Student: The target is holo-[acyl-carrier-protein] synthase from Actinomycetota: MDHAGNIAGIGVDIVSVERIRVAAERSKAFLTRNFSDAELTYCLSQKEKYQHLAARFAAKEAVAKALGAGMKPTQVEVVHGPGGAPLARLSGTLQREHPDKRLFLSLSHDGEYAVAFCVAA

The starting design is a 91-residue minibinder: DEKEEVLGYIDKIAKAFMSGKDDEYDEIEKAAKKDNPRFGKFFKRLRDILKERKRLFREAKKDDGDDDDEWKKLVRMLKKAFKQIVKQLFQ

Structure prediction before any mutation:
């Protein structure tokens, strides 16, 4: 069984790692406004912390685009699934308004940019 | 099978963008959508993002087209992300 026949939305976002670094260094509020405590704990413990933050920032934008929904960034949390694969977890009104949506998430980064791609099915 | 065919078209589109053969990616996308119609929005999204990023990349550069390693890295990153999502859709 595949999910390609039920694609409801597609979202992609590309984020500059440097822009994330600058924003994070200018303001602690940027971090708490955009990321969950679990996301911060994980990302800030990594050697390439700003790449990981940028990927999650892109993921939240990609999910919003795929759902066609306005959202607060913390309503989308990137978590690790089996094998370490990234998954998007919804909360708050975003979760309540999209209870049956399957979200497929892909993250990639290269030092300068992070990309997130989300399909809602 | 359809999965491998879609993955192959993603490779072809990315290659056209990396090699600067702008006219070729429209023809590749057209063929990809004809052969894999339920992925039409997917191929269009890949093409649109690559076109937008190419324009922005060229506008930010000092016309130094020789130093395009950064451009190729971005294209490879997008290609990888698109292929990963396709693989998930067929699980």
């Amino acid at each position: 069984m595949d999910h390609a026949g039920n694609i409801a939305g597609i979202g992609v976002d590309i984020v500059s790692v440097e822009r994330i670094r600058v924003a994070a260094e200018r303001s602690k509020a940027f971090l708490t406004r955009n990321f969950s405590d679990a996301e911060l704990t994980y990302c800030l413990s990594q050697k390439e912390k700003y790449q990981h933050l940028a990927a999650r920032f892109a993921a939240k934008e990609a999910v919003a685009k795929a759902l066609g929904a306005g959202m607060k960034p913390t309503q989308v949390e990137v978590v690790h699934g089996p094998g370490g694969a990234p998954l998007a977890r919804l909360s708050g009104t975003l979760q309540r308004e999209h209870p049956d949506k399957r979200l497929f998430l892909s993250l990639s980064h290269d030092g300068e940019y992070a990309v997130a791609f989300c399909v809602a099915a | 099978d359809e999965k491998e065919e879609v993955l192959g078209y993603i490779d072809k589109i990315a290659k056209a963008f990396m090699s600067g053969k702008d006219d070729e990616y429209d023809e590749i996308e057209k063929a990809a959508k004809k052969d894999n119609p339920r992925f039409g929005k997917f191929f269009k999204r890949l093409r649109d993002i690559l076109k937008e990023r190419k324009r922005l990349f060229r506008e930010a550069k000092k016309d130094d087209g020789d130093d395009d390693d950064e451009w190729k890295k971005l294209v490879r990153m997008l290609k990888k992300a698109f292929k990963q999502i396709v693989k998930q859709l067929f699980q």

Where do they meet?

Tutor: The binder's third and fourth helices lie across target strands bearing Ile10, Val12, Ile14, Phe104, Ser106, Val115, Phe117 and Val119. A binder loop meets the target's Asp2 and Ala4. Every structure and binding effect here is predicted by computation, not measured.

Student: In that binder loop, Phe39 touches the target's Ala4. What does tyrosine in place of Phe39 do?

Tutor: Predicted affinity falls. Tyrosine keeps Ala4 and reaches the target's Ile7, while the binder's Phe82 loses the target's Val12. The hydroxyl may suit these nonpolar neighbours poorly.

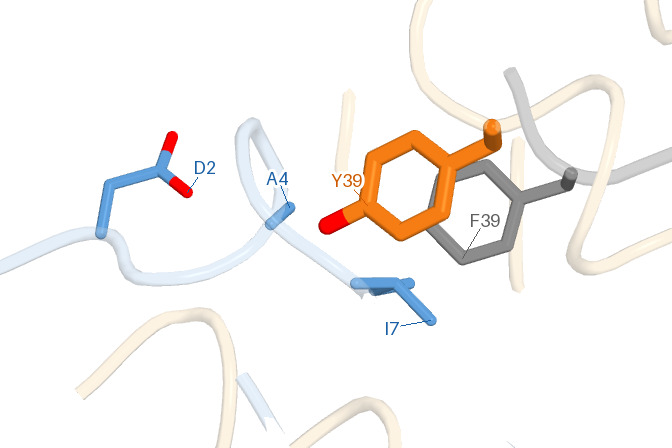
Tyrosine (orange) in place of Phe39 (gray), with target residues Asp2, Ala4 and Ile7 in blue. Throughout, dashed lines are the polar contacts of just the one model drawn; the text counts only contacts that most of the models share.

Student: The binder's Phe42 rests on the target's Phe117. What about alanine in place of Phe42?

Tutor: Predicted binding is unchanged. Alanine touches the target's Ile10 instead, and nearby binder residues gain contacts, perhaps compensating for the missing ring. The starting design remains the running best.

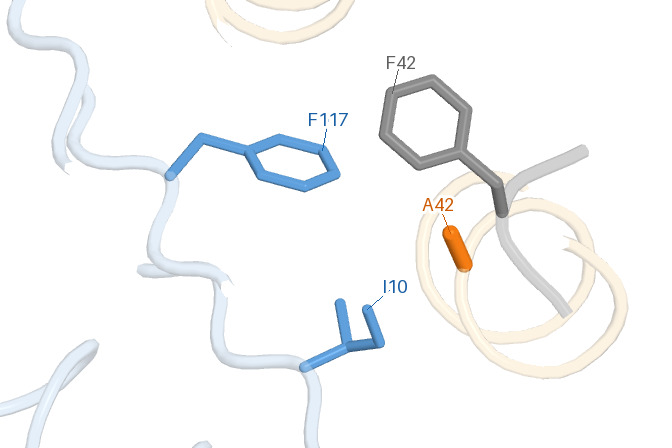
Alanine in place of Phe42, with the target's Ile10 and Phe117.

Student: And tryptophan in place of Arg53, which leans on the target's Ile14?

Tutor: Predicted binding is reduced. The ring covers the target's Val12, Asp13 and Ile14, but binder residues Met77 and Phe90 lose contacts. Its bulk may shift the binder's seating.

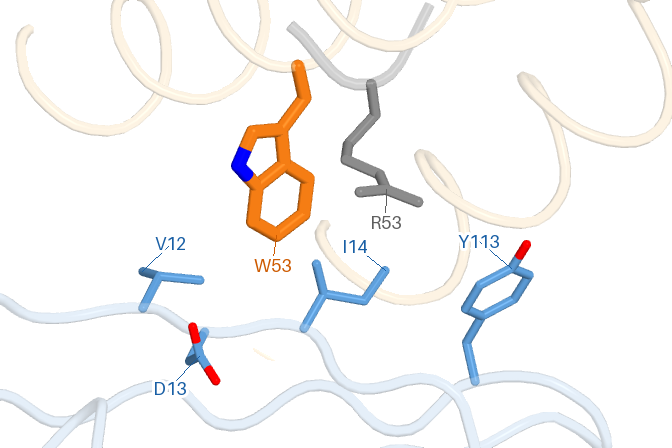
Tryptophan in place of Arg53, with the target's Val12, Asp13 and Ile14.

Student: Suppose we reverse the charge beside the target's Ile14, with glutamate in place of Arg53.

Tutor: Predicted affinity holds steady, so arginine stays. Glutamate also touches Ile14, suggesting that a flexible carbon chain matters more here than the charge at its tip.

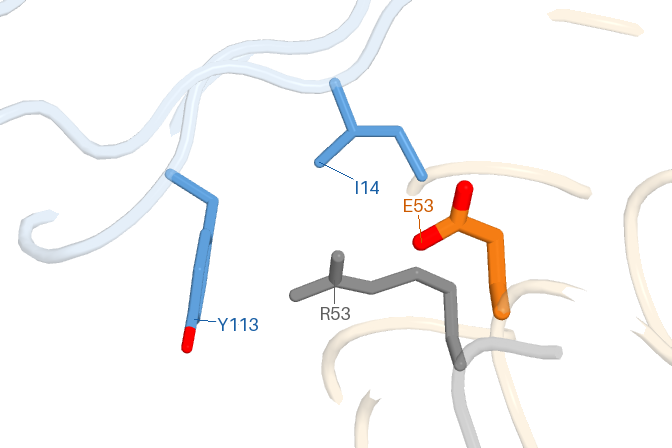
Glutamate in place of Arg53, with the target's Ile14 and Tyr113.

Student: The binder's Ile85 sits among the target's Phe104, Leu105, Ser106, Phe117 and Val119. How does valine in place of Ile85 fare?

Tutor: Predicted affinity rises, and this variant becomes the running best. Valine keeps all those partners, and the binder's Phe42 now reaches the target's Val119. Being a carbon smaller but still hydrophobic, it probably lets the helices settle more snugly.

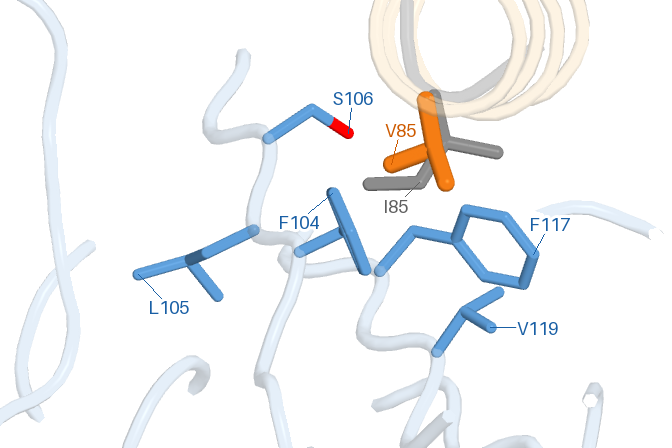
Valine in place of Ile85, with the target's Phe104, Ser106, Phe117 and Val119.

Student: In that same patch, what about threonine in place of Val85?

Tutor: Predicted binding is reduced. Threonine hydrogen-bonds to the target's Ser106, but it loses Leu105, and the binder's Ala81 gives up its own bond to Ser106. The shape resembles valine's, so burying a hydroxyl among hydrophobic residues is the likely cost.

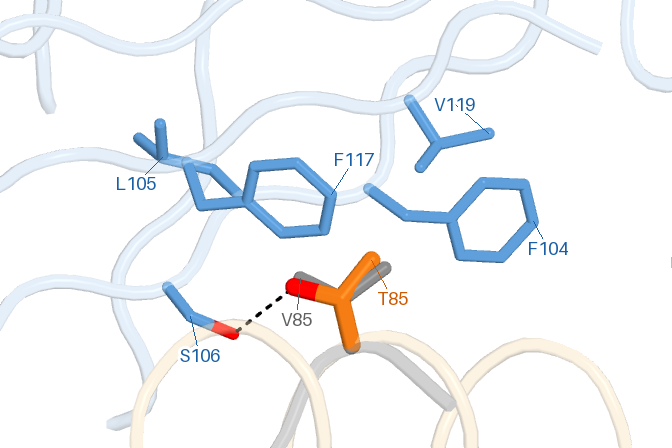
Threonine in place of Val85, with the target's Phe104, Ser106 and Phe117.

Student: In the running best, Phe42 contacts the target's Ile10, Phe117 and Val119. What happens with tryptophan in place of Phe42?

Tutor: Predicted affinity drops. Tryptophan keeps Val119 but trades Ile10 and Phe117 for the target's Ile7. Given the alanine result, this position seems to tolerate shrinking better than growing.

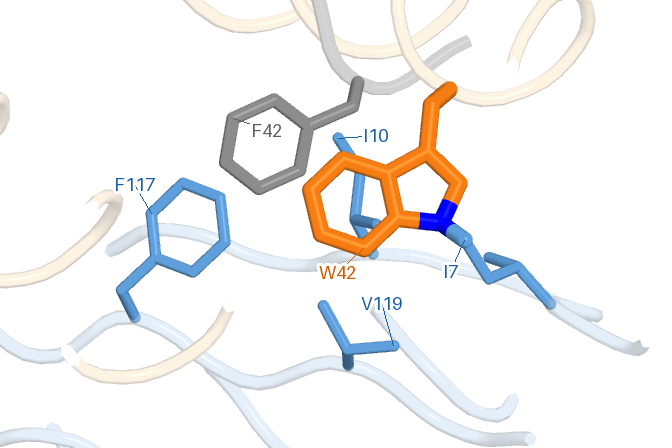
Tryptophan in place of Phe42, with the target's Ile7, Ile10, Phe117 and Val119.

Student: The binder's Met77 lies against the target's His109, Asp110, Tyr113, Ala114 and Val115. And tyrosine in place of Met77?

Tutor: Predicted affinity falls sharply. Tyrosine touches and hydrogen-bonds to Asp110 but abandons the rest. A rigid ring probably cannot follow this surface as flexible methionine does.

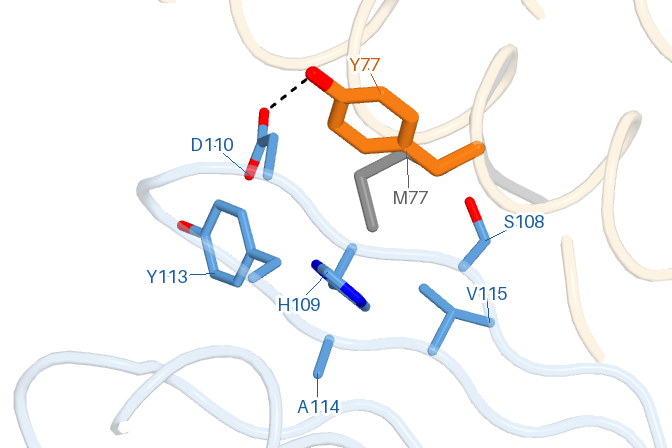
Tyrosine in place of Met77, with the target's His109, Asp110, Tyr113 and Val115.

Student: Next door, the binder's Leu78 meets the target's Ile14 and Val115. How about tyrosine in place of Leu78?

Tutor: Predicted binding is essentially unchanged, and leucine stays. Tyrosine retains both partners and adds the target's Val12, so there appears to be room for a ring, though no reward.

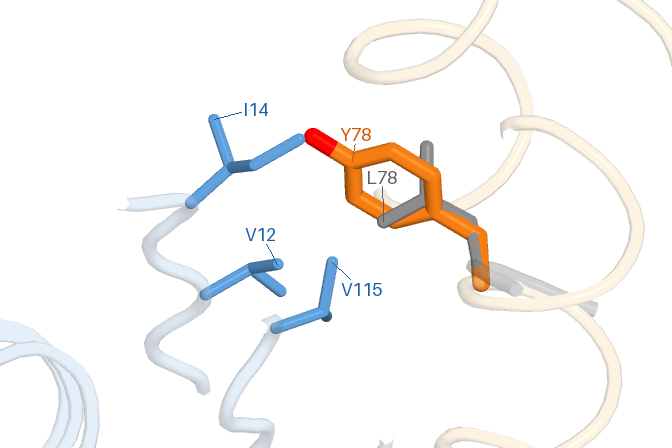
Tyrosine in place of Leu78, with the target's Val12, Ile14 and Val115.

Student: The binder's Lys41 only grazes the target's Ile7, Ala8 and Ile10. What does valine in place of Lys41 do?

Tutor: It leaves predicted affinity about level. Valine merely brushes Ile10, so this position is probably too peripheral to contribute much.

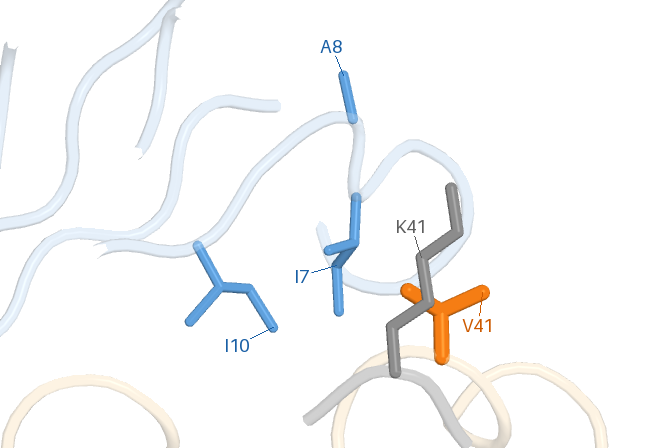
Valine in place of Lys41, with the target's Ile7, Ala8 and Ile10.

Student: The binder's Arg38 forms a salt bridge with the target's Asp2 and touches Ala4. What about asparagine in place of Arg38?

Tutor: Predicted binding is reduced. Asparagine hydrogen-bonds to Asp2 and touches the target's Ala4 and Gly5, but the binder's Leu89 loses its backbone bond to the target's His3. A neutral amide seems a poor substitute for the charge pair.

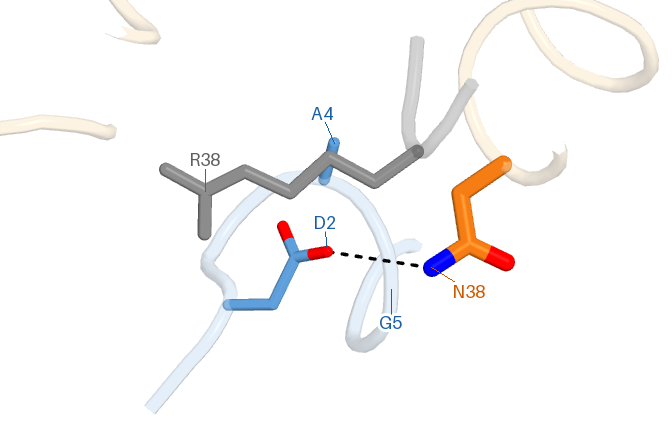
Asparagine in place of Arg38, with the target's Asp2, Ala4 and Gly5.

Student: The binder's Glu70 sits near a like charge, the target's Glu112. And tyrosine in place of Glu70?

Tutor: Predicted affinity scarcely moves, so glutamate stays. The like-charge pairing disappears and the ring rests on the target's Tyr113, which suggests the repulsion costs little.

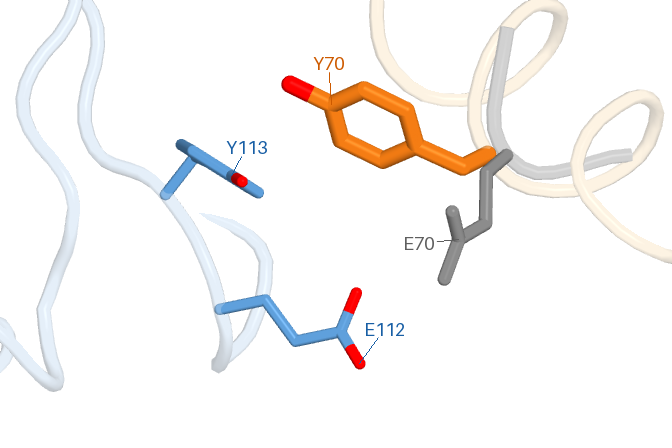
Tyrosine in place of Glu70, with the target's Glu112 and Tyr113.

Student: Back in the patch around the target's Phe104, Phe117 and Val119, what about tyrosine in place of Val85?

Tutor: Predicted binding is greatly reduced. Tyrosine touches those residues but loses the target's Leu105 and Ser106, and the binder's Phe42 comes away from Ile10, Phe117 and Val119 on the target. The large ring probably crowds out its neighbour.

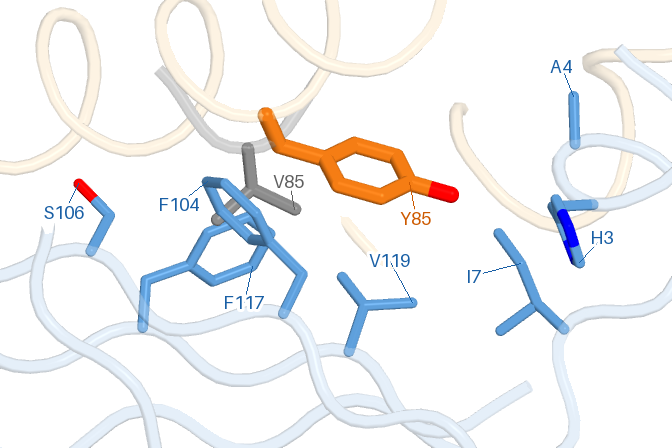
Tyrosine in place of Val85, with the target's Phe104, Phe117 and Val119.

Student: What about glutamate in place of Arg38, the partner of the target's Asp2 and Ala4?

Tutor: Down goes predicted affinity. Glutamate only skims the target's Gly5, and the binder's Leu89 again loses its backbone bond to the target's His3. As with asparagine, the salt bridge is gone, so positive charge probably helps anchor this end of the target.

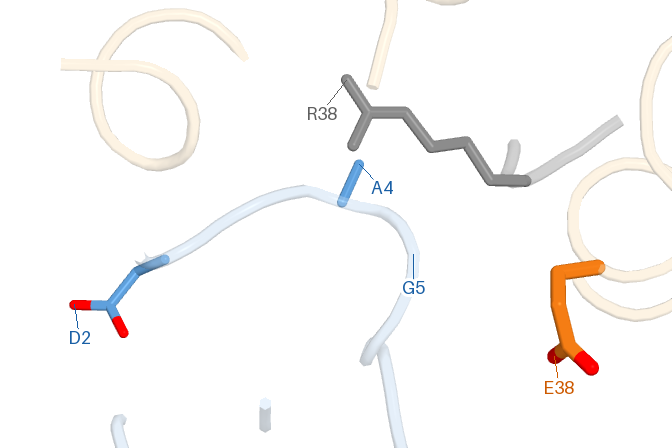
Glutamate in place of Arg38, with the target's Asp2, Ala4 and Gly5.

Student: And methionine in place of Lys41, which lies just within reach of the target's Ile7, Ala8 and Ile10?

Tutor: Predicted binding is again unchanged, and lysine stays. Methionine makes fuller contact with Ile7 and Ile10, but extra packing at this edge apparently adds little.

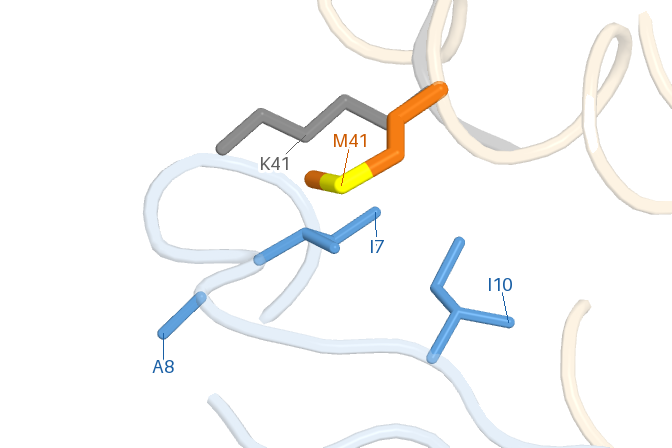
Methionine in place of Lys41, with the target's Ile7, Ala8 and Ile10.

Student: Beside the target's Glu112, how does leucine in place of Glu70 fare?

Tutor: Predicted affinity declines. Like tyrosine, leucine removes the charge and touches the target's Tyr113, so the contacts do not explain why it does worse.

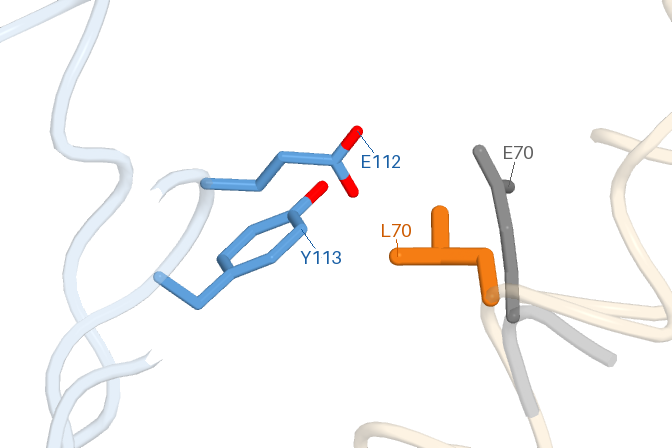
Leucine in place of Glu70, with the target's Glu112 and Tyr113.

Student: The binder's Arg45 lies on the target's Ile10. What comes of tyrosine in place of Arg45?

Tutor: No real change in predicted binding, so arginine stays. Tyrosine spreads over the target's Ile10, Gly11, Val12 and Phe117 and hydrogen-bonds to the Val12 backbone. The binder's Phe42 loses the target's Val119, which may offset those gains.

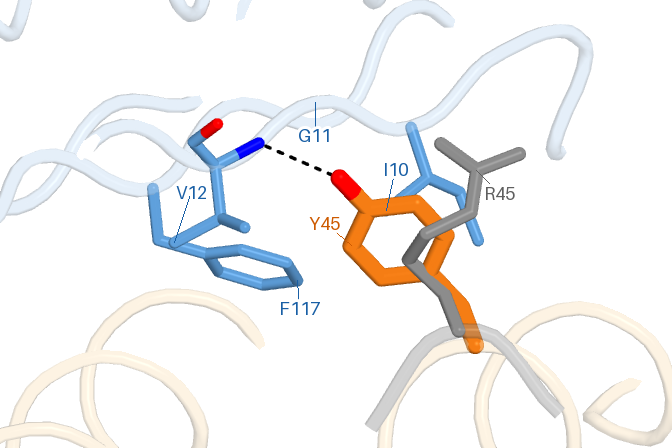
Tyrosine in place of Arg45, with the target's Ile10, Gly11, Val12 and Phe117.

Student: And alanine in place of Leu78, against the target's Ile14 and Val115?

Tutor: Predicted affinity falls steeply. Alanine loses Ile14 and hardly reaches Val115, probably leaving a hollow that either leucine or tyrosine can fill.

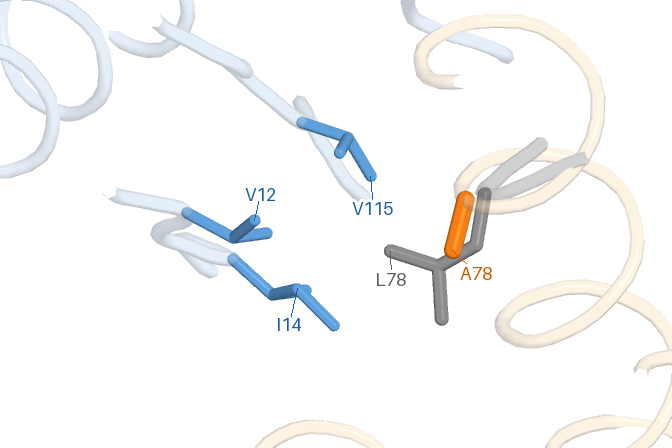
Alanine in place of Leu78, with the target's Val12, Ile14 and Val115.

Student: The binder's Ala81 has a backbone hydrogen bond with the target's Ser106. What does valine in place of Ala81 do?

Tutor: Predicted binding is greatly improved, making this the running best. The hydrogen bond goes, but valine nestles against the target's Ser106, Leu107, Ser108, Val115 and Phe117. Binder residues Arg45, Ile49 and Phe57 also gain contacts. The added methyl groups probably fill space that alanine leaves empty.

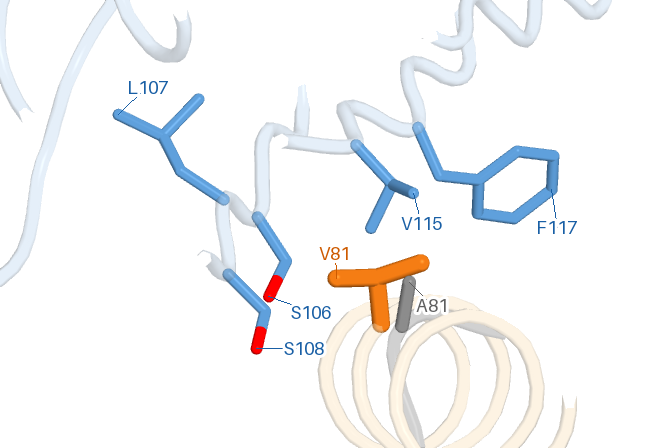
Valine in place of Ala81, with the target's Ser106, Leu107, Ser108, Val115 and Phe117.

Student: Which design is best overall?

Tutor: The one carrying two mutations, valine in place of Ile85 and valine in place of Ala81. Its predicted affinity is far above the starting design's, and its modelled interface is confident. Its sequence is: DEKEEVLGYIDKIAKAFMSGKDDEYDEIEKAAKKDNPRFGKFFKRLRDILKERKRLFREAKKDDGDDDDEWKKLVRMLKKVFKQVVKQLFQ

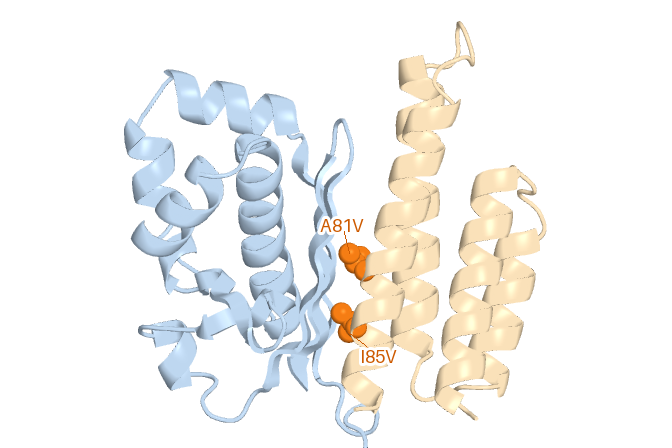
The final complex, with the target pale blue, the binder pale orange and the side chains that differ from the start as orange spheres.

Student: So what does this target want from a binder?

Tutor: The predictions favor closely fitted hydrophobic side chains along the binder's fourth helix. Valine suits positions 81 and 85, over the target's Phe117 and its neighbours. Position 78 needs leucine's bulk or more against the target's Ile14 and Val115, and position 77 prefers flexible methionine to tyrosine. In the loop, arginine at 38 is favored for pairing with the target's Asp2.

Positions 41 and 45 tolerate the changes tried, without predicted gain. The predictions argue against tyrosine at 39, 77 or 85, tryptophan at 42 or 53, threonine at 85, leucine at 70 and alanine at 78. Extra contacts or hydrogen bonds alone are no guarantee, since what the predictions seem to reward is filling the central space without crowding it.